# Design review: a nanobody against a DUF2147 domain-containing protein

The target was a DUF2147 domain-containing protein from Alphaproteobacteria.

Target sequence: MKCLGVLAAALMCLNAAWAAPAVSEPTATGLWEQVDDKTGQPESWFSIAEKDGVYTGTVVKMFQKPGDPPPESWRCTKCEGTEKNAPVLGLALIKGMKRNGLKYEDGTIMDPRNGNVWRALMQLSPDGKELEVRGYLRFEFAGRSQMWKRLPDTAMDPPKPAPPTKGQKK

Starting nanobody, numbered sequentially along the chain: DVQLQASGGGSVQAGGSLRLSCVASQNAAYFLLTGWYRQVPGSQRERVALIIVRDIRYAGSVEGRFTISRDNAKNSIYLQMNNLKPEDSAVYYCRAGGGVDYWGQGTQVTVSS

This is the structural model for those sequences.
């Protein structure tokens, strides 16, 4: 006698698709301040940008010391090739960097004061706020390092207009 | 000396589009920074969009609706503004620079409800 069996349970995909919020891992992209190692004063700013897995660092600001000509007049007189006598502002001084986690390698850094090109290594801090930038010839341990500090996204915005100054412009 | 001439402003209904243009007297490829800012009377000038070398930054309020671009062959900087809202009404100023900054004269954008 009768009694039909159990209905096949509907296959329910109960995997709610909650994509966990993407945790943004920091990268070296952004604006960076390089300070003079001796005085602790700002020396220049860099914009680091990524394209196709390659990181490039460009000088976007330089700080004028007393007695220096305006930074926009500074030229790379000791550079070679297409960069010879180019304005220092806008030069790509960090080239060819490849990211491996917090480490950036396989690239070069150029010193526009003398045209010297060094192999480069960069190490990003885990919080993304500091970047160790190292230049070397053959061995990483024989190179030199600087610590760069991340700038806020607004660093390149114009400042608020200052109150009118009592200028003596003649 | 560099001069910037802004144009393309006007009146449009909410949801509409406008394209701003800024023509430079020198090749735009020479500028480290190119961008658009806006100002409502009585307020501070604020960023809309900025190109820093290759890196593009937008104000959060316009991201996804506005697109900045540059045409070096025409010495021109553009702002494509889509899905316009009344709060986008302002005078829009183009900027070019890096060392010394240059500004356009401004172009009025008015978005009606």
């Amino acid at each position: 006698m009768k009694c039909l069996g159990v209905l096949a349970a509907a296959l329910m995909c109960l995997n709610a698709a909650w994509a966990a919020p993407a945790v943004s891992e920091p990268t070296a992209t952004g604006l960076w301040e390089q300070v003079d190692d001796k005085t602790g004063q700002p020396e220049s700013w860099f914009s680091i940008a990524e394209k196709d897995g390659v990181y490039t660092g460009t000088v976007v600001k330089m700080f004028q010391k007393p007695g220096d000509p305006p930074p926009e007049s500074w030229r790379c007189t000791k550079c070679e090739g297409t960069e010879k006598n180019a304005p220092v502002l806008g030069l790509a001084l960090i080239k060819g960097m490849k990211r491996n986690g917090l480490k950036y390698e396989d690239g070069t850094i150029m010193d526009p004061r003398n045209g010297n090109v060094w192999r480069a290594l960069m190490q990003l801090s885990p919080d993304g706020k500091e970047l160790e930038v190292r230049g070397y010839l053959r061995f990483e341990f024989a190179g030199r390092s600087q610590m760069w500090k991340r700038l806020p996204d607004t660093a390149m915005d114009p400042p608020k207009p200052a109150p009118p100054t009592k200028g003596q412009k003649k | 000396d560099v001069q910037l001439q802004a144009s393309g402003g006007g009146s449009v209904q909410a949801g509409g589009s406008l394209r701003l243009s800024c023509v430079a007297s020198q090749n735009a490829a020479y500028f480290l920074l190119t961008g658009w800012y806006r100002q409502v009377p009585g307020s501070q000038r604020e960023r809309v969009a900025l190109i820093i070398v290759r890196d593009i930054r937008y104000a959060g309020s316009v991201e996804g609706r506005f697109t900045i671009s540059r045409d070096n062959a025409k010495n021109s900087i553009y702002l494509q503004m889509n899905n316009l809202k009344p709060e986008d009404s302002a005078v829009y100023y183009c900027r070019a620079g890096g060392g010394v900054d240059y500004w356009g004269q401004g172009t009025q954008v008015t978005v009606s409800s």

All structures and binding outcomes described here were computed rather than measured.

## 1. L32->Y + R57->W + G98->V

In the starting binder, CDR1 residue L32 rested on target V60, L89 and G90, CDR2 residue R57 formed a salt bridge with target D153, and CDR3 residue G98 grazed target V60. Predicted affinity was far lower with the three mutations. No reliable pose emerged, but two larger side chains near target V60 may have crowded the interface.

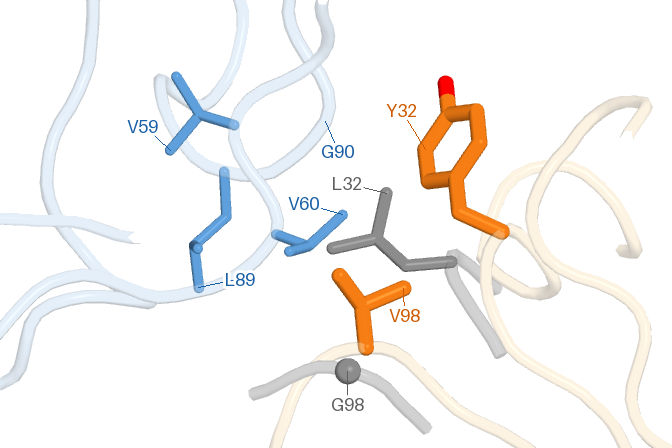
L32->Y + G98->V laid onto the earlier pose, with old side chains gray, new ones orange and target V60, L89 and G90 blue. In every panel, a dashed line is a polar contact in that particular model; the text counts only contacts that most of the models share.

## 2. I52->V + R95->T + G98->S

Binder I52, in CDR2, lay against target L31 and M156. In CDR3, R95 hydrogen-bonded to the target's M156 backbone and touched its P158, while G98 skimmed target V60. This candidate had far lower predicted affinity than the start and could not be placed confidently. Threonine was probably too short to replace the arginine's hydrogen bond, although that mutation was not isolated.

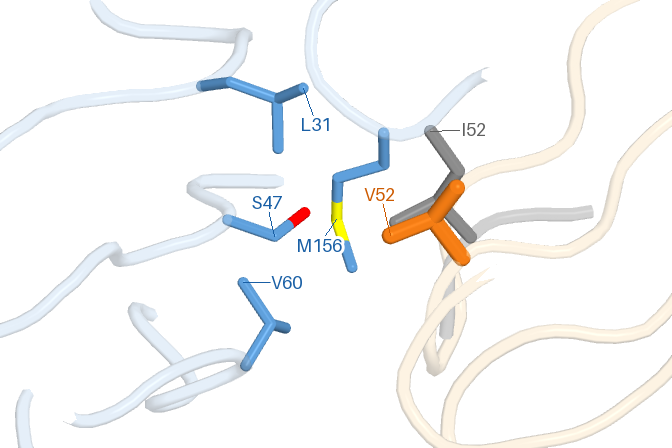
I52->V beside target L31, S47, V60 and M156.

## 3. L33->I + I52->F + G99->V

Binder L33 (CDR1) and I52 both contacted target M156, with I52 also reaching target L31. G99 (CDR3) lightly touched target L89. Predicted affinity came out far lower, and the binding geometry was uncertain. Reshaping two side chains around one methionine may have spoiled the fit even though both stayed hydrophobic.

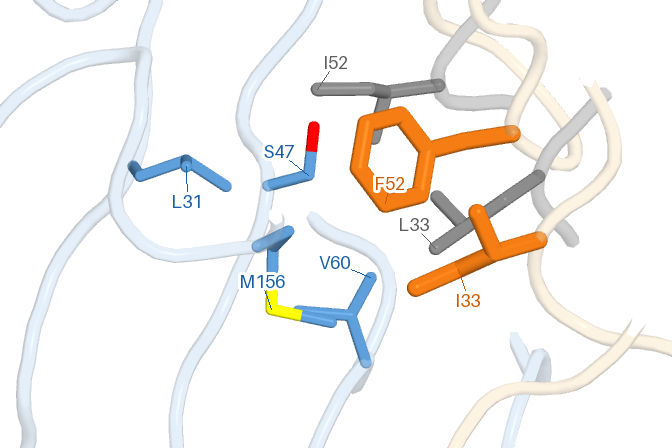
I52->F + L33->I near target L31, V60 and M156.

## 4. Y30->R + V53->G + R57->I

On the binder, Y30 (CDR1) had no stable contact, V53 (CDR2) sat against target T58, and R57 paired with target D153. The mutations lowered predicted affinity. Without a dependable pose the cause remained open, though glycine offered no side chain for packing and isoleucine no charge for a salt bridge.

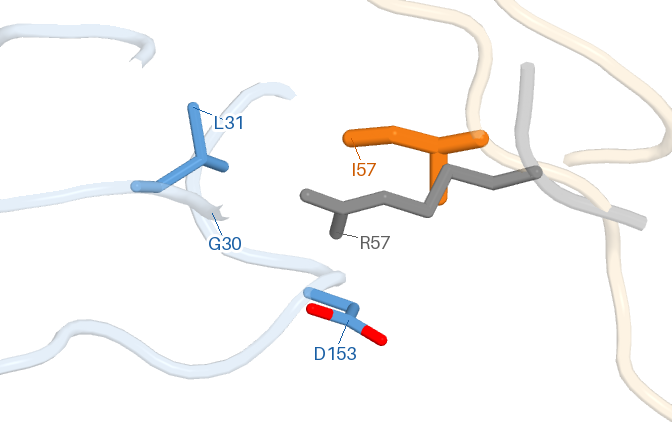
R57->I with target G30, L31 and D153.

## 5. I52->T + R95->D

Both binder residues met target M156, I52 through packing and R95 through a hydrogen bond to its backbone. Replacing them left predicted affinity far lower. The complex was not modelled with confidence. Threonine plausibly weakened a nonpolar contact, while aspartate could not donate the hydrogen bond and may have been repelled by target D157.

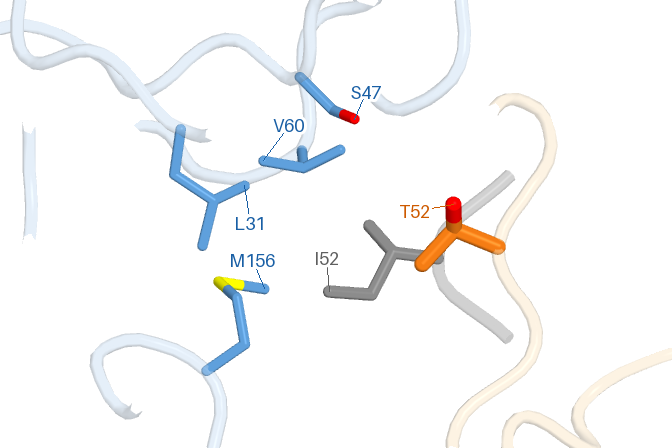
I52->T laid onto the earlier pose, with target L31, V60 and M156.

## 6. L50->D + I52->F

In CDR2, L50 brushed target M156 and D157, and I52 pressed on target L31 and M156. Predicted affinity was far lower, so the starting design remained the current lead. No trustworthy pose was found. A carboxylate beside the target's acidic loop, an oversized ring at binder position 52, or both could have been responsible.

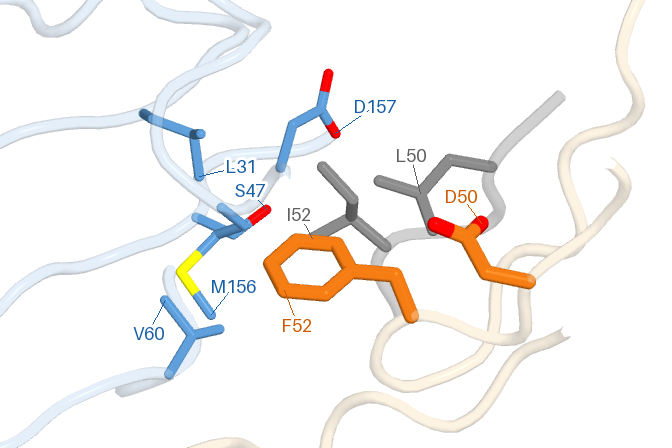
I52->F + L50->D around target L31, M156 and D157.

## 7. I52->V + R57->L + G99->F

Binder I52 contacted target L31 and M156, R57 bridged to target D153, and G99 just reached target L89. Predicted affinity was about the same, and the mutations were not kept.

V52 lay on target V60 and M156, L57 on target D153, and F99 on target E72 and L89. Binder L50 gained packing against target M156, but the salt bridge at position 57 disappeared, as did one between framework R47 and target D157. Added packing may have offset the lost charge pairs.

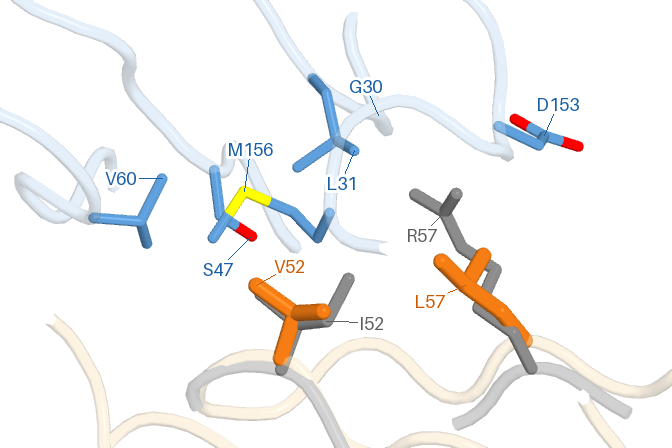
I52->V + R57->L with target L31, V60, D153 and M156.

## 8. L32->V + R54->N

Binder L32 covered target V60, L89 and G90, while R54 in CDR2 made only glancing contact with target T56. Predicted affinity was far higher, and this candidate became the current lead.

V32 retained target V60 and L89, and N54 had no consistent partner. No added contact explained the gain. A compact valine may have seated more easily, or removing a little-used positive charge may have helped, but the two effects were not separated.

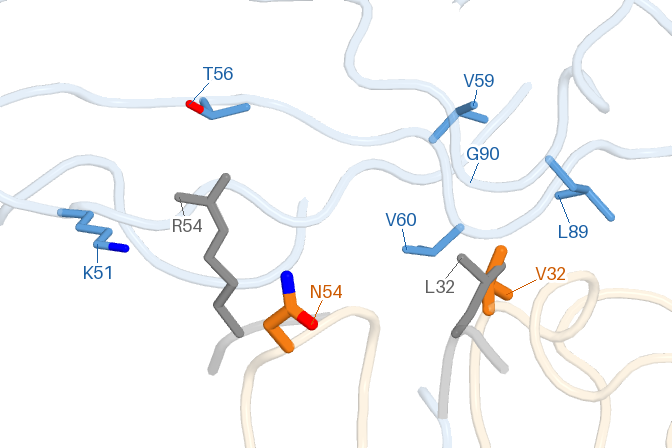
L32->V + R54->N near target K51, T56, V60 and L89.

## 9. V32->Y + G98->L + Y102->E

In the current lead, V32 touched target V60 and L89, G98 grazed target V60 and M156, and Y102 (CDR3) made no lasting contact. The candidate's predicted affinity was lower.

Y32 nevertheless hydrogen-bonded to the target's V60 backbone and packed against its V60, L89 and G90. L98 only skimmed target E72 and L89, and E102 stayed unengaged. The contacts did not explain the loss, although both candidates carrying Y32 fared poorly, suggesting that its bulk was costly.

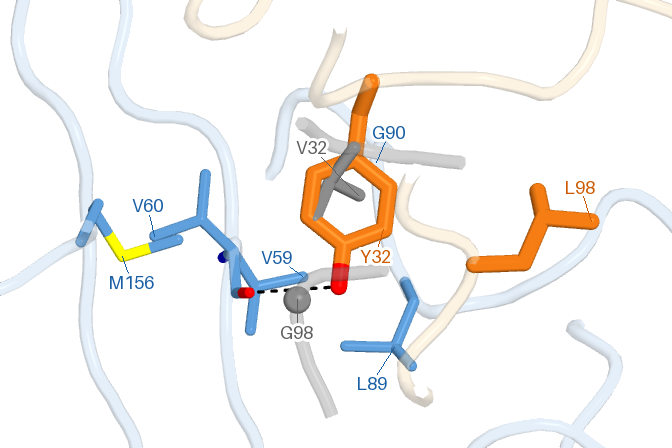
V32->Y + G98->L beside target V60, L89, G90 and M156.

## 10. Y30->L + D55->L + G98->N

Binder Y30 by now rested on target P87, D55 (CDR2) had no stable partner, and G98 brushed target V60 and M156. Higher predicted affinity made this the current lead, with all three mutations carried forward.

The pose shifted, and L55 settled onto target strand residues G30, L31, S47 and A49. Binder L50 gained packing with target M156, and the I52 backbone hydrogen-bonded to target S47. L30 lacked steady contact, and N98 only grazed target E72 and L89. Exchanging a charge for a nonpolar group beside this uncharged patch was a plausible, unisolated cause.

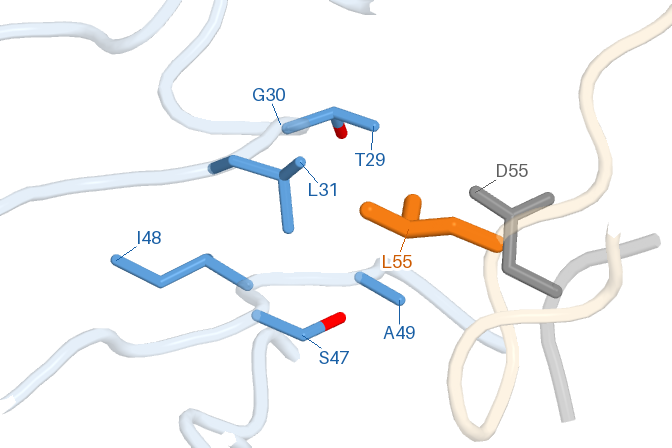
D55->L with target G30, L31, S47 and A49.

## 11. I52->V + N54->L + G99->F

Binder I52 contacted target L31, V60 and M156 and hydrogen-bonded to target S47. N54 lightly touched target A49, as G99 did target E72 and L89. Predicted affinity held roughly level, leaving the current lead in place.

V52 lost target L31 but kept its other partners, L54 remained marginal, and F99 spread over target M62, P71, E72 and L89. The ring's broader contact brought no net benefit, perhaps because valine gave up some packing.

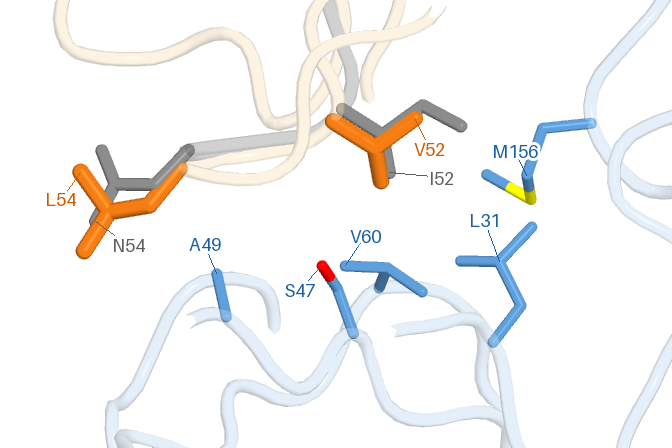
I52->V + N54->L near target L31, A49, V60 and M156.

## 12. L55->F + V100->N

Binder L55 occupied the target patch of G30, L31, S47 and A49, and V100 (CDR3) leaned on target E72. Together the mutations gave far lower predicted affinity.

F55 kept only target G30, while N100 hydrogen-bonded to target E72. Binder L50 lost its packing with target M156, and I52 its bond to target S47. The rigid ring may have pushed CDR2 out of position, though N100 could also have contributed.

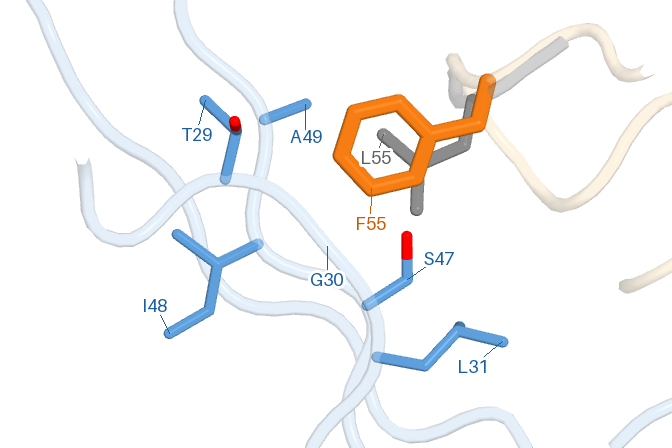
L55->F beside target G30, L31, S47 and A49.

## 13. N54->T + L55->A

Binder N54 skimmed target A49, and L55 lay across target G30, L31, S47 and A49. There was little change in predicted affinity, and the current lead stood.

T54 remained peripheral and A55 made no stable contact. Binder I52 lost its bond to target S47 and its contact with target V60, and R57 stopped packing against target D153. These losses did not match the neutral outcome. They suggested that neither the leucine's contacts nor that hydrogen bond was essential.

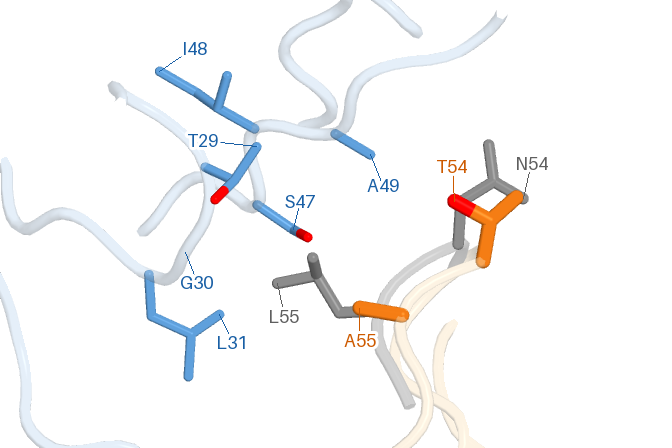
L55->A + N54->T with target G30, L31, S47 and A49.

## 14. L33->Y + L50->S + L55->H

Binder L33 and L50 both touched target M156, while L55 covered the patch around target L31. Predicted affinity proved far lower.

Y33 still reached the methionine, but S50 disengaged and H55 merely brushed target T29 and S47. Framework R47 also lost its hydrogen bond to the target's D153 backbone. More polar side chains at binder positions 50 and 55 probably suited these largely nonpolar surfaces poorly.

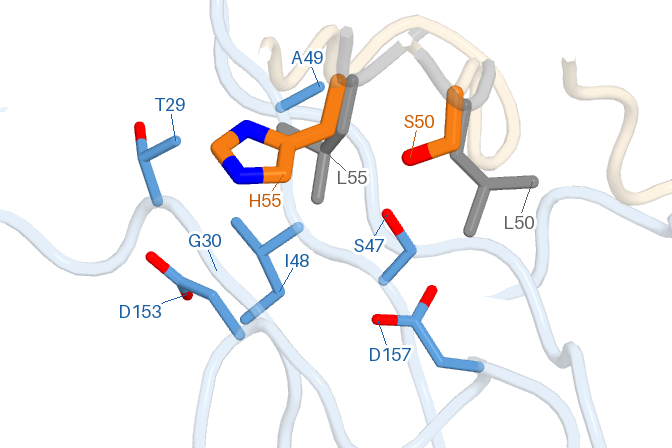
L55->H + L50->S near target T29, S47, D153 and D157.

## 15. L50->I + L55->P

Binder L50 rested on target M156, and L55 on target G30, L31, S47 and A49. This pair of mutations produced far lower predicted affinity.

I50 had no steady partner, P55 just reached target A49, and binder I52 lost its bond to target S47. Since alanine had been tolerated at position 55, lost packing there seemed an insufficient explanation. Proline may have distorted CDR2, or isoleucine's branching may have fitted badly at position 50.

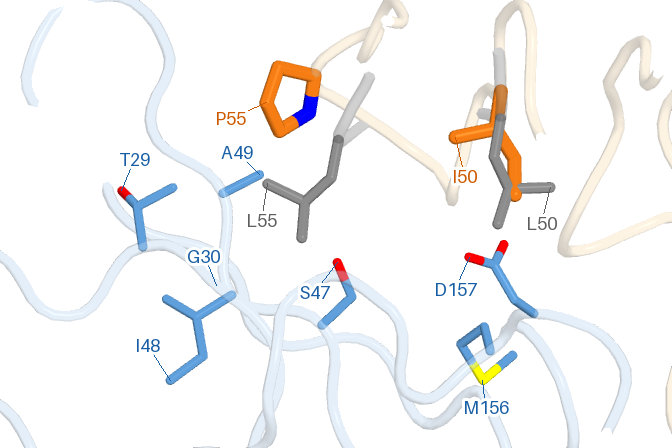
L55->P + L50->I around target S47, A49 and M156.

## 16. V53->A + N54->L

In CDR2, V53 contacted target T58 and N54 grazed target A49. Predicted affinity was higher, and the candidate took over as the current lead.

A53 kept the contact with target T58, while L54 packed against target T56. Binder V32 gained target G90, and L33 lost target M156. L54 had brought no evident gain alongside V53 in candidate 11, so the smaller neighbour may have let it reach the strand, although the other mutations differed too.

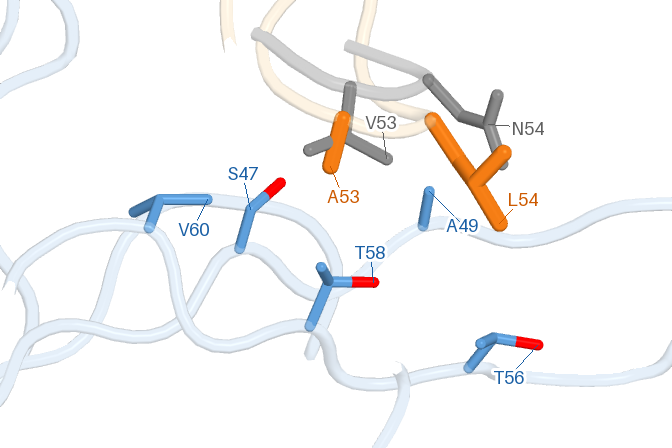
V53->A + N54->L beside target A49, T56 and T58.

## 17. V32->N + N98->F

Binder V32 sat on target V60 and G90, and N98 lightly touched target E72 and L89. With predicted affinity essentially unchanged, neither mutation was retained.

N32 made only faint contacts with target V59, V60, L89 and G90. F98 packed against target E72, P87 and L89, and binder L33 regained target M156. Better CDR3 packing may have balanced a looser fit at position 32.

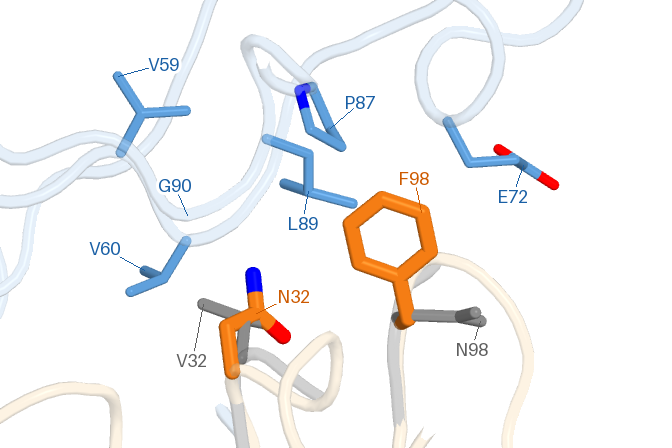
V32->N + N98->F with target V60, E72, P87 and L89.

## 18. I52->W + V100->K

Binder I52 lay among target L31, V60 and M156, its backbone bonded to target S47, while V100 skimmed target E72. Predicted affinity was far lower than for the current lead.

W52 kept the hydrogen bond but traded target V60 for D153, and binder L50 lost its packing with target M156. K100 formed no salt bridge with target E72. Tryptophan was probably too large, consistent with both phenylalanine candidates at position 52, though none isolated that mutation.

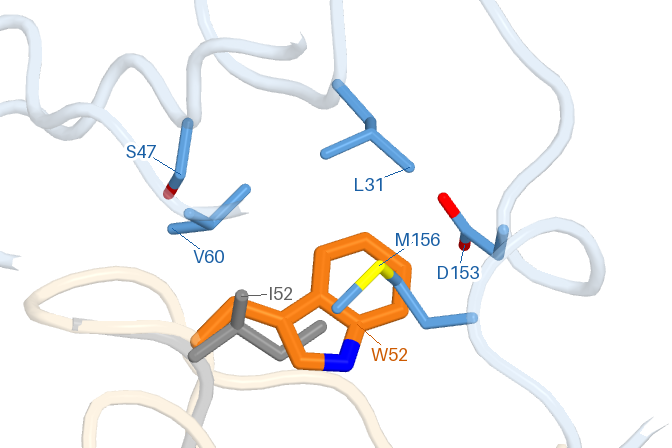
I52->W near target L31, V60, D153 and M156.

## The final design and what the target favored

Candidate 16 was the best overall, with far higher predicted affinity than the start and a confidently modelled interface. It carried Y30->L + L32->V + V53->A + R54->L + D55->L + G98->N.

Final sequence: DVQLQASGGGSVQAGGSLRLSCVASQNAALFVLTGWYRQVPGSQRERVALIIALLIRYAGSVEGRFTISRDNAKNSIYLQMNNLKPEDSAVYYCRAGNGVDYWGQGTQVTVSS

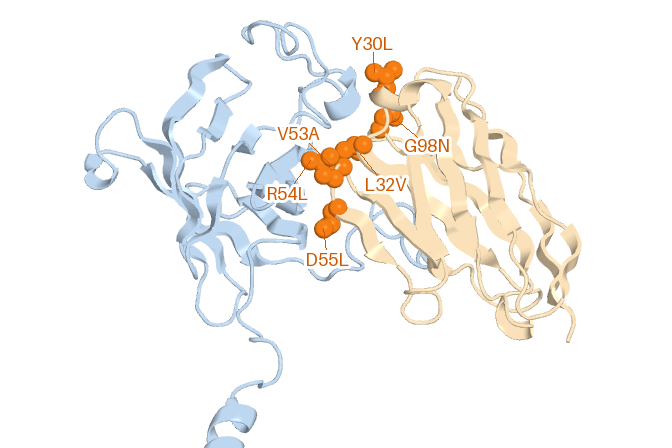
The final complex, with the target pale blue, the binder pale orange and side chains that differ from the start as orange spheres.

The predictions favored keeping a polar grip on the target's D153 to P158 loop. Binder R47 and R57 formed salt bridges with target D157 and D153, respectively. Binder Y37 hydrogen-bonded to target D157 and R95 to the target's M156 backbone, and both joined framework W103 against target P158.

Over the target's strands and M156, the predictions favored small or medium aliphatic binder residues: V32 on V60 and G90, L50 on M156, I52 among L31, V60 and M156, A53 on T58, L54 on T56, and L55 on G30, L31 and A49. Valine at 52 and alanine at 55 could be tolerated, while phenylalanine at 98 or 99 added contacts without a net predicted gain.

Every candidate combined mutations, so single-position advice remained an inference. Within that limit, the predictions favored binders that avoided aromatic rings at 32, 52 and 55, proline at 55, and replacement of L50 or R95.